# Designing a minibinder against a ParB/Sulfiredoxin domain-containing protein

The target is a ParB/Sulfiredoxin domain-containing protein from Alphaproteobacteria.

Target sequence: MKTSIVQYQLLDPRKLIPTEEIDSDRVVELEQEIVQSGRWTRPITVHRGDWFVMDGHHRLTIAQRLDFKVLPVVLLDYGTVRVEAWRQGETITPDMIFEMARSGRKFPCKTTRHIFDGPPPACDIPLGELRHPDPAPSAKHSTAPS

Starting binder sequence: GFNERREARRAIREMREVIRLLERVIEEKDSPELERLMDAVVRPNKRLAKIYEDIQKEFPGSGSRDMRKLKRVFERMERKYDKAQDRYQL

Structure prediction before any mutation:
Amino acid sequence: MKTSIVQYQLLDPRKLIPTEEIDSDRVVELEQEIVQSGRWTRPITVHRGDWFVMDGHHRLTIAQRLDFKVLPVVLLDYGTVRVEAWRQGETITPDMIFEMARSGRKFPCKTTRHIFDGPPPACDIPLGELRHPDPAPSAKHSTAPS
Amino acid sequence: GFNERREARRAIREMREVIRLLERVIEEKDSPELERLMDAVVRPNKRLAKIYEDIQKEFPGSGSRDMRKLKRVFERMERKYDKAQDRYQL
């Protein structure tokens, strides 16, 4: 009851649908941080069934640039996740995000703020395992901070 | 004028409070605390951005000392907010 275990799956990054543009300078900076640490610590959150990214657009781009075969993903829905706009004067709803995913269009960077129920998902995976995964991958447990 | 100075100084004071919280977000390494801090700054930052827009519309083209300071503090708040989003979202 007290501490929930957030489960993540290892999925092919190419199956995930981005819905926000990224900042290419920030991608370079974050990639350097990830490579230097040698560990992947934050699963990407993805909408169950529709496969669009909720949080982790820059990390998805990095996984693609590093040619990862799998990426830790937590599947969620808007029954447990709220979304709002980052910028004042804007309104963001799940329907707008579904439409972006369906159409292949993207919001500008820093548009959608996803608010998750509970601790943020976490993991601790060596990058080598994401590039050269075990032939029989299975669901993994995310270690959520408390 | 008096109203211009009053509005600018009040906004500056509030922006400085938000900047202090944003600096904590940027430096925070504990994920649950980062979540709490970011949640605490989002609405105040939106409100102050709106207040800044309103002041600019009310006193267009003002080059007064108070308005120049307001602009500098707002731009600092924007830069800090951008960095906080990078820390939090990315």
């Amino acid at each position: 009851m007290k501490t929930s275990i957030v489960q993540y799956q290892l999925l092919d990054p190419r199956k995930l649908i981005p819905t926000e543009e990224i900042d290419s300078d920030r991608v370079v900076e974050l990639e350097q941080e990830i490579v230097q640490s040698g560990r992947w610590t934050r699963p990407i959150t993805v909408h169950r069934g529709d496969w669009f990214v909720m949080d982790g657009h820059h990390r998805l781009t990095i996984a693609q640039r590093l040619d990862f075969k799998v990426l830790p993903v937590v599947l969620l829905d808007y029954g447990t996740v709220r979304v709002e706009a980052w910028r004042q004067g804007e309104t963001i709803t799940p329907d707008m995000i579904f439409e972006m995913a369906r159409s292949g269009r993207k919001f500008p960077c820093k548009t959608t703020r996803h608010i998750f129920d509970g601790p943020p998902p976490a993991c601790d995976i060596p990058l080598g395992e994401l590039r050269h995964p075990d032939p029989a991958p299975s669901a993994k447990h995310s270690t959520a901070p408390s | 004028g008096f109203n211009e100075r009053r509005e600018a100084r009040r906004a500056i004071r509030e922006m400085r409070e938000v900047i202090r919280l944003l600096e904590r977000v940027i430096e925070e390494k504990d994920s649950p605390e980062l979540e709490r801090l970011m949640d605490a700054v989002v609405r105040p930052n939106k409100r102050l951005a709106k207040i800044y827009e309103d002041i600019q519309k009310e006193f267009p083209g003002s080059g007064s000392r108070d308005m120049r300071k307001l602009k500098r503090v707002f731009e600092r708040m924007e830069r800090k907010y951008d960095k906080a989003q990078d820390r939090y979202q990315l």

All structures and binding effects described here are computed predictions, not measurements.

## Helices facing the target's loops

What happens with Asp82His, when the binder's Asp82, in helix 3, holds the target's Lys110 through a salt bridge and a backbone hydrogen bond? The modelled interface deteriorates sharply, and the starting sequence remains the working design. The variant cannot be placed confidently on the target. Histidine is mostly neutral, so the loss of a negative charge beside the lysine may contribute.

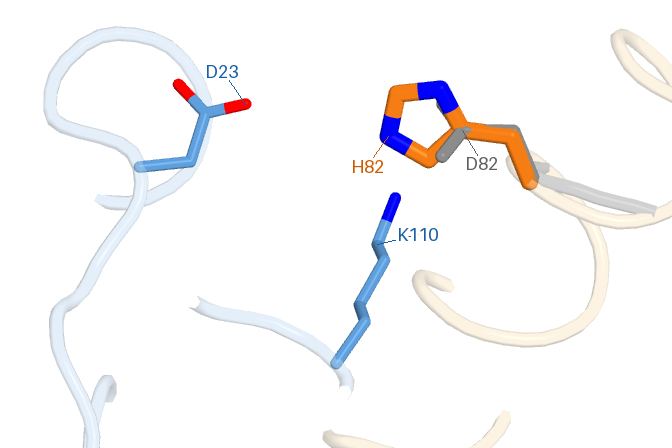
Asp82His overlaid on the working design's pose, with the old side chain in gray, the new one in orange and the target's Asp23 and Lys110 in blue. Only one of the repeated predictions is pictured each time, with dashes for its possible hydrogen bonds; the text counts only contacts that most of the models share.

In helix 2, the binder's Ala49 rests against the target's Gln88. How does Ala49Leu fare? The predicted effect is strongly negative, and no reliable binding arrangement emerges. A spot that accommodates a methyl group probably lacks room for leucine.

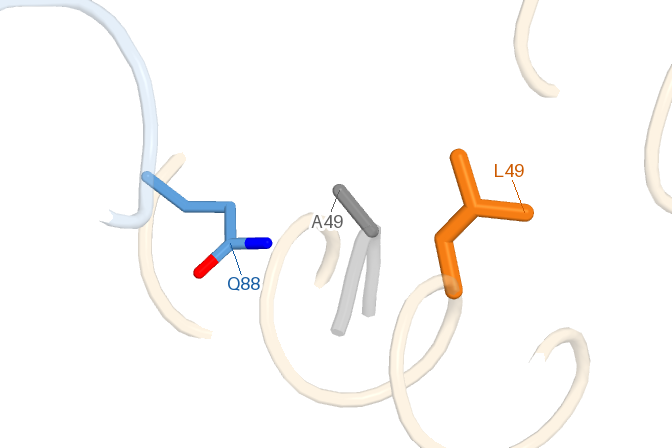
Ala49Leu overlaid on the working design's pose, beside the target's Gln88.

What does Tyr81His do, given that the binder's Tyr81, in helix 3, only grazes the target's Trp86? The modelled interface deteriorates, and the binder's placement becomes uncertain. So light a contact does not readily explain the result.

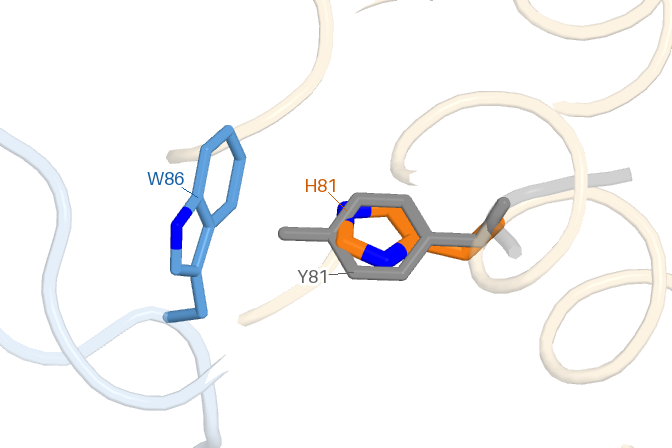
Tyr81His next to the target's Trp86.

Further along helix 3, the binder's Asp86 lies against the target's Arg26 and pairs with its Lys110. What follows from Asp86Ser? The predicted effect is negative, with no dependable model of the complex. Serine is short and uncharged, so it presumably offers less to these two basic residues.

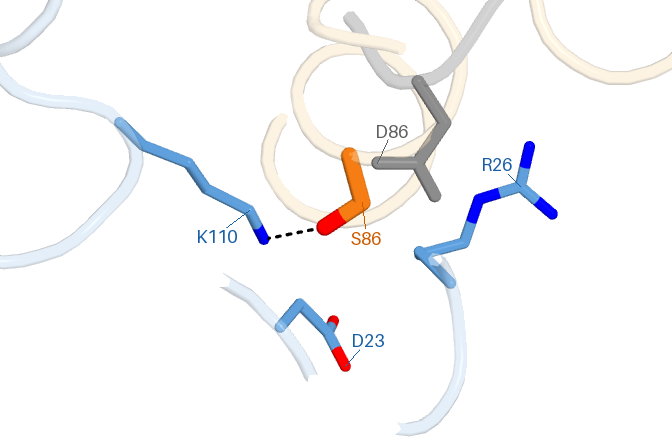
Asp86Ser with the target's Asp23, Arg26 and Lys110.

The binder's neighboring Arg87 makes no consistent contact with the target. What about Arg87Pro? The modelled interface deteriorates severely, and the binder finds no clear position. Proline lacks the backbone NH that a helix uses for hydrogen bonding, so it likely distorts the end of helix 3, where nearby residues do touch the target.

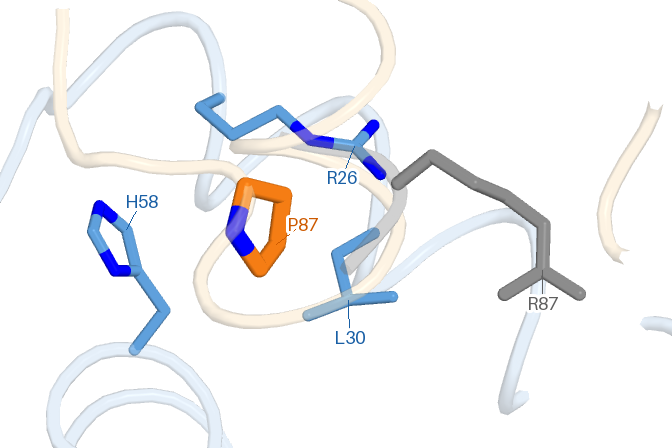
Arg87Pro superimposed on the working design's pose, with the target's Arg26, Leu30 and His58.

## Around the target's Arg113 and Trp86

The binder's Asp39, in helix 2, forms a salt bridge with the target's Arg113. What is the effect of Asp39Glu? The modelled interface deteriorates, leaving the docking in doubt. Glutamate keeps the charge but adds a methylene group, which suggests that the reach of the acid matters.

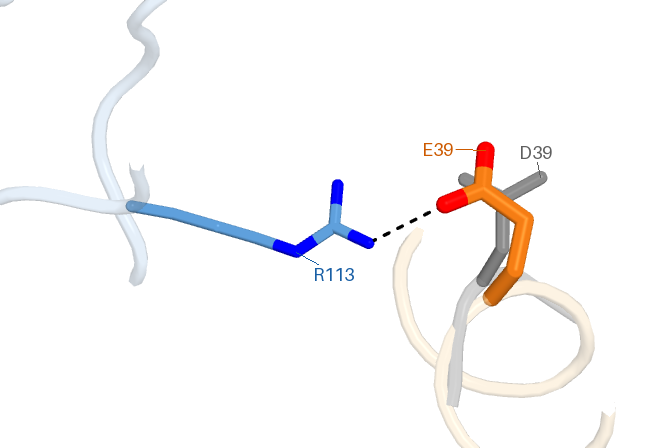
Asp39Glu opposite the target's Arg113.

How does Asp39Tyr, an edit to the same salt-bridging binder residue, compare with the working design? Its predicted effect is strongly negative, and it yields no trustworthy pose. Tyrosine removes the charge and adds a bulky ring, probably a poor match for a site suited to a short acid.

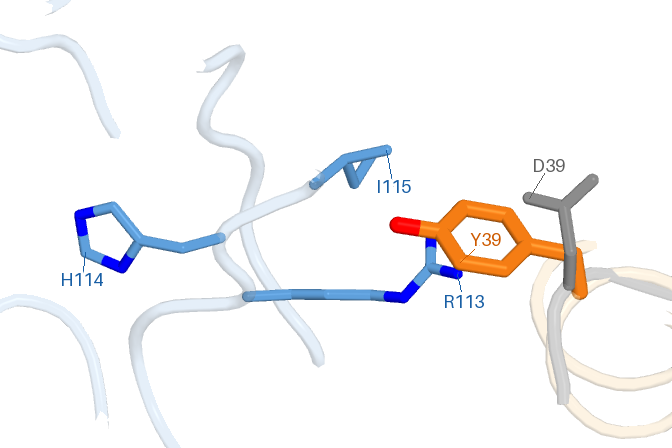
Asp39Tyr overlaid on the working design's pose, near the target's Arg113, His114 and Ile115.

Near the end of helix 3, the binder's Tyr88 leans on the target's Trp86. What comes of Tyr88Asp? The modelled interface deteriorates greatly, and no convincing complex forms in the prediction. A small, charged side chain is likely unable to cover the tryptophan as an aromatic ring can.

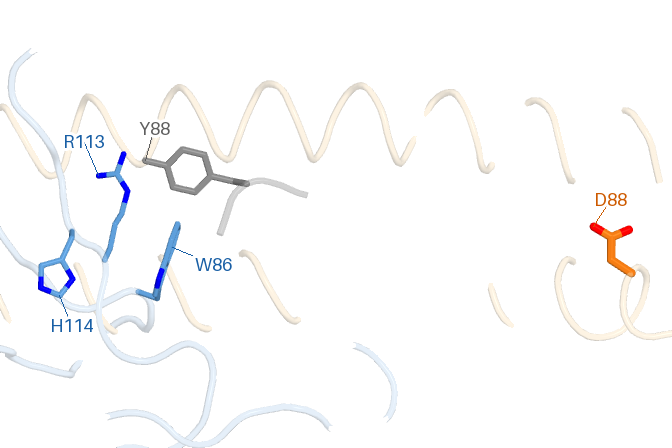
Tyr88Asp superimposed on the working design's pose, with the target's Trp86, Arg113 and His114.

Back at the binder's Tyr81, with its faint contact to the target's Trp86, what does Tyr81Gln bring? The predicted effect is negative and the pose is unresolved, so the working design is still the starting sequence. Histidine and glutamine are both smaller and more polar than tyrosine, whose ring may support the local packing.

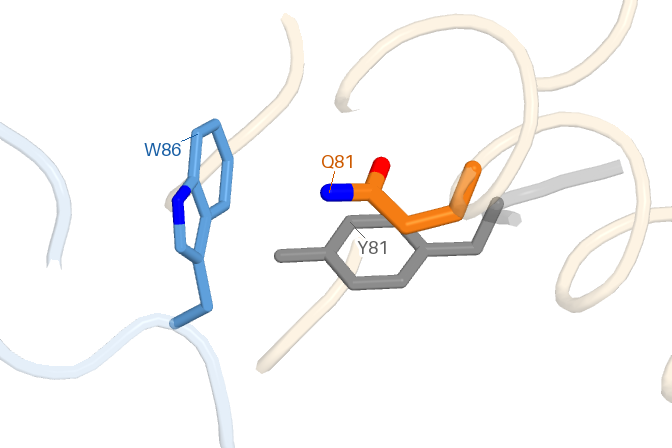
Tyr81Gln beside the target's Trp86.

## Near the target's Pro120, Arg26 and Lys110

Early in helix 2, the binder's Ser31 just brushes the target's Pro120. What happens with Ser31Arg? The modelled interface improves greatly, and this variant becomes the working design. Arg31 lies against the target's Arg42 and Pro120, and the binder's Pro32 and Glu35 now meet that proline too. The added packing seems to outweigh two close approaches of like charges, binder Arg31 to target Arg42 and binder Asp86 to target Asp23.

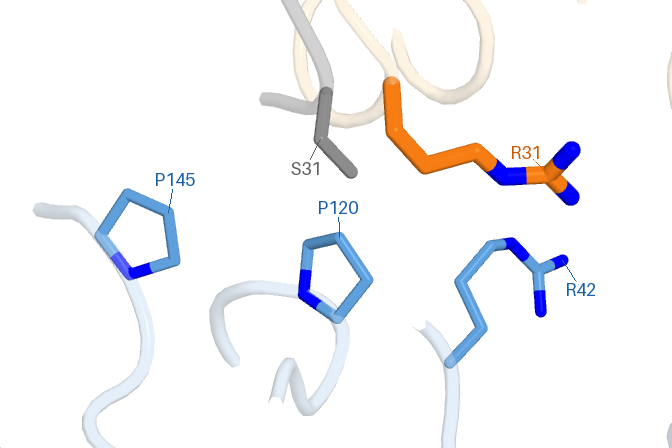
Ser31Arg with the target's Arg42, Pro120 and Pro145.

The binder's terminal Leu90 touches the target's Arg26, Leu30 and His58, and its backbone hydrogen-bonds to the target's Arg59. How does Leu90Lys fare? The predicted effect is positive, and the edit is carried forward. Lys90 keeps the contacts with Leu30 and Arg59, and adds a salt bridge to the target's Glu33 and a backbone hydrogen bond to its Arg42. These polar links plausibly repay the lost packing on Arg26 and His58, including a contact between the binder's Gln89 and that histidine.

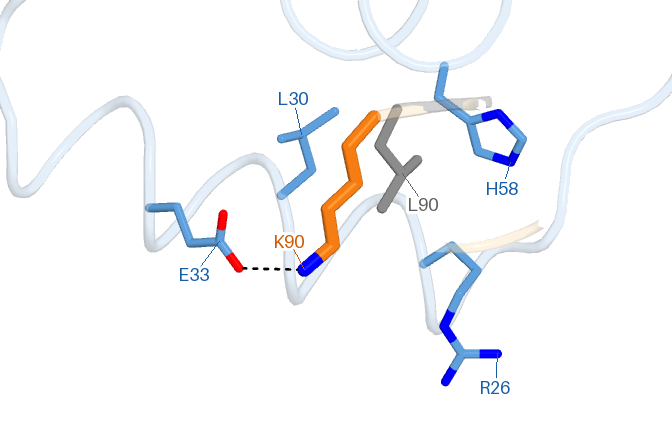
Leu90Lys among the target's Arg26, Leu30, Glu33 and His58.

What does Gln85Ile do in helix 3, where the binder's Gln85 sits against the target's Trp86 and Lys110? The modelled interface improves by a wide margin, and the edit joins the working design. Ile85 touches the same two residues, so new partners do not explain the gain. A nonpolar side chain probably suits the tryptophan ring and the lysine's hydrocarbon stem better than an amide does.

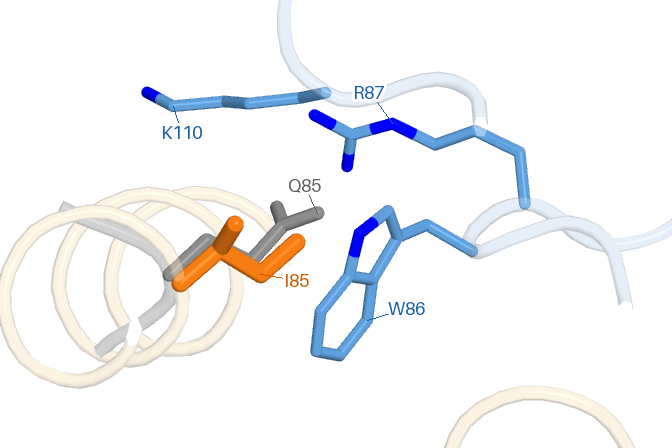
Gln85Ile with the target's Trp86, Arg87 and Lys110.

## Along the target's loop from Trp86 to Gln88

The binder's Glu53, in helix 2, scarcely reaches the target's Gln88. What is the effect of Glu53Asp? The modelled interface is essentially unchanged, and the working design keeps glutamate. Aspartate makes the same marginal contact, so the length of the acid appears to matter little here.

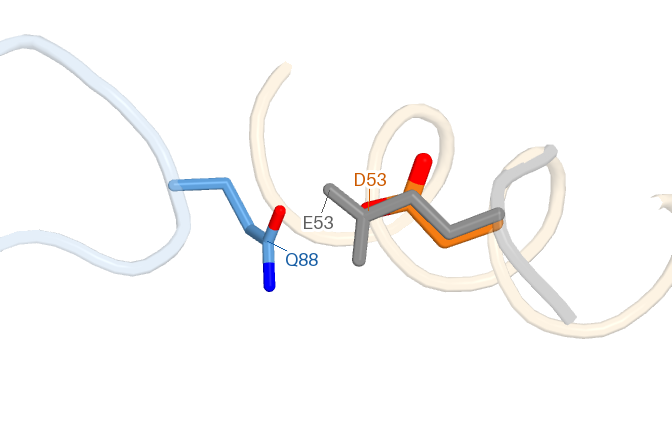
Glu53Asp near the target's Gln88.

What about Tyr88Thr, at the binder tyrosine that rests on the target's Trp86? The predicted effect is negative. Thr88 hardly touches the tryptophan, and the binder's Arg31 leaves the target's Arg42 and Pro120 to approach its like-charged Arg26. The binder's Asp86 gains packing on target Lys110, and the backbone of binder Gln89 bonds to target Arg26, but these apparently do not compensate. Like aspartate at this position, threonine probably suffers for lack of a broad ring.

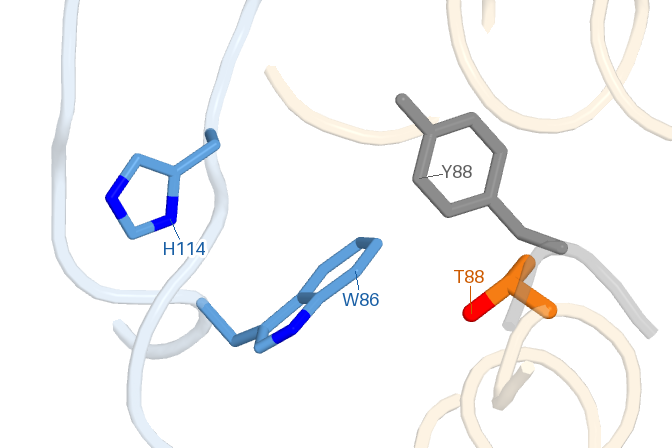
Tyr88Thr with the target's Trp86 and His114.

From helix 2, the binder's Val42 nestles against the target's Trp86 and Arg113. What follows from Val42Ile? The modelled interface deteriorates. Ile42 keeps both partners, but contacts disappear elsewhere: the binder's Arg31, Pro32 and Lys46 lose, respectively, packing on the target's Arg42, packing on its Pro120 and a salt bridge to its Glu84. The extra carbon may nudge the helix out of position.

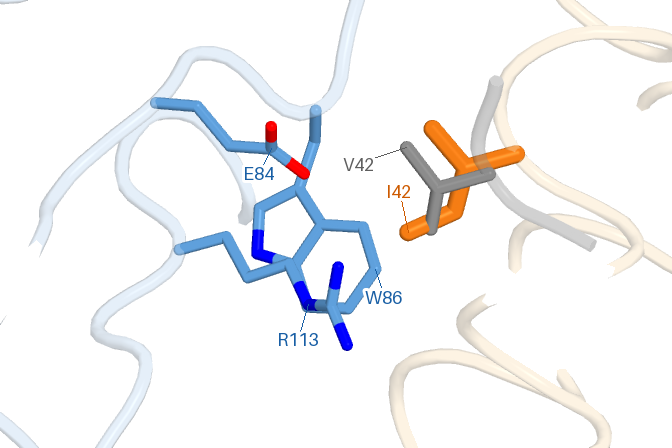
Val42Ile with the target's Glu84, Trp86 and Arg113.

One helical turn away, the binder's Met38 also lies on the target's Trp86. How does Met38Glu turn out? The predicted effect is strongly negative, with no well-defined placement of the binder. Burying a carboxylate against the tryptophan likely costs it its surrounding water while sacrificing methionine's nonpolar contact.

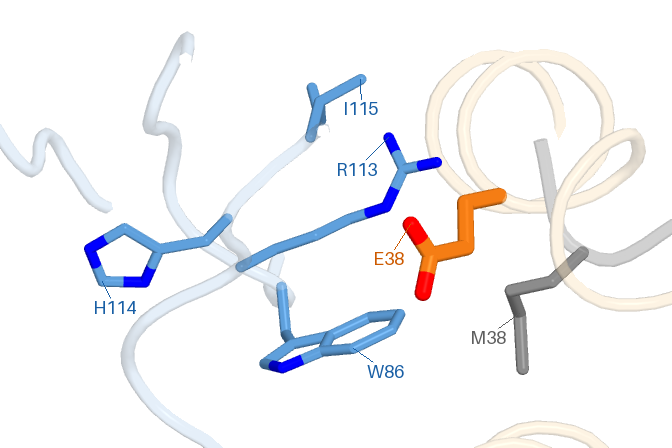
Met38Glu overlaid on the working design's pose, with the target's Trp86, Arg113, His114 and Ile115.

## The start of the binder's helix 2

What does Pro32Ser do, given that the binder's Pro32 contacts the target's Pro120 and Pro145? The predicted effect is about neutral, and the edit is not kept. Ser32 only skims Pro120, and the binder's Asp82 loses its salt bridge to the target's Lys110. The contacts do not explain why this costs so little, and they hint that Asp82His disturbs more than that bridge alone.

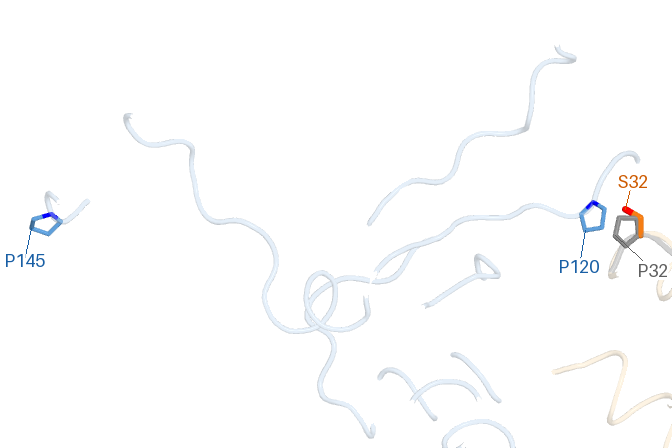
Pro32Ser beside the target's Pro120 and Pro145.

The binder's Arg31 lies against the target's Pro120 and its like-charged Arg42. What happens with Arg31Tyr? The modelled interface deteriorates sharply, and the variant has no credible pose, so arginine stays. Although tyrosine removes the like charge, its rigid ring perhaps cannot follow this surface as a long, flexible side chain can.

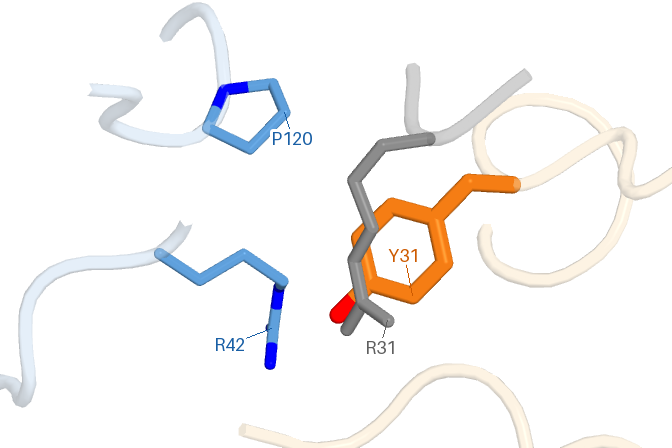
Arg31Tyr superimposed on the working design's pose, with the target's Arg42 and Pro120.

## The whole interface

The best design of the series carries Ser31Arg/Gln85Ile/Leu90Lys. Its modelled interface is confidently predicted and greatly improved over the start.

Final binder sequence: GFNERREARRAIREMREVIRLLERVIEEKDRPELERLMDAVVRPNKRLAKIYEDIQKEFPGSGSRDMRKLKRVFERMERKYDKAIDRYQK

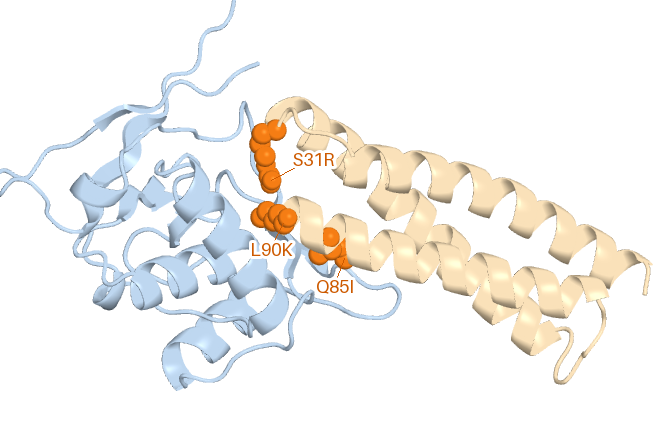
The final complex, with the target in pale blue, the binder in pale orange and the side chains that differ from the start as orange spheres.

The predictions favor a binder that surrounds the target's Trp86 with nonpolar and aromatic side chains, here Met38, Val42, Tyr81, Ile85 and Tyr88. Around this center they favor complementary charges: a short acid at binder position 39 for the target's Arg113, aspartates at 82 and 86 for its Lys110, and lysine at 90 for its Glu33. The binder's Lys46 also grips the target from Glu84 to Gln88, though no variant tests it. At binder position 31, arginine is preferred to serine or tyrosine despite the like charge nearby, while positions 32 and 53 tolerate the edits tried.

The predictions disfavor acids or smaller polar groups in place of the binder's methionine and tyrosines around the target's Trp86, the loss of its interface aspartates, and proline within helix 3. They also disfavor added bulk at binder positions 39, 42 and 49, where the fit appears close enough that, at the first two, a single extra carbon carries a cost.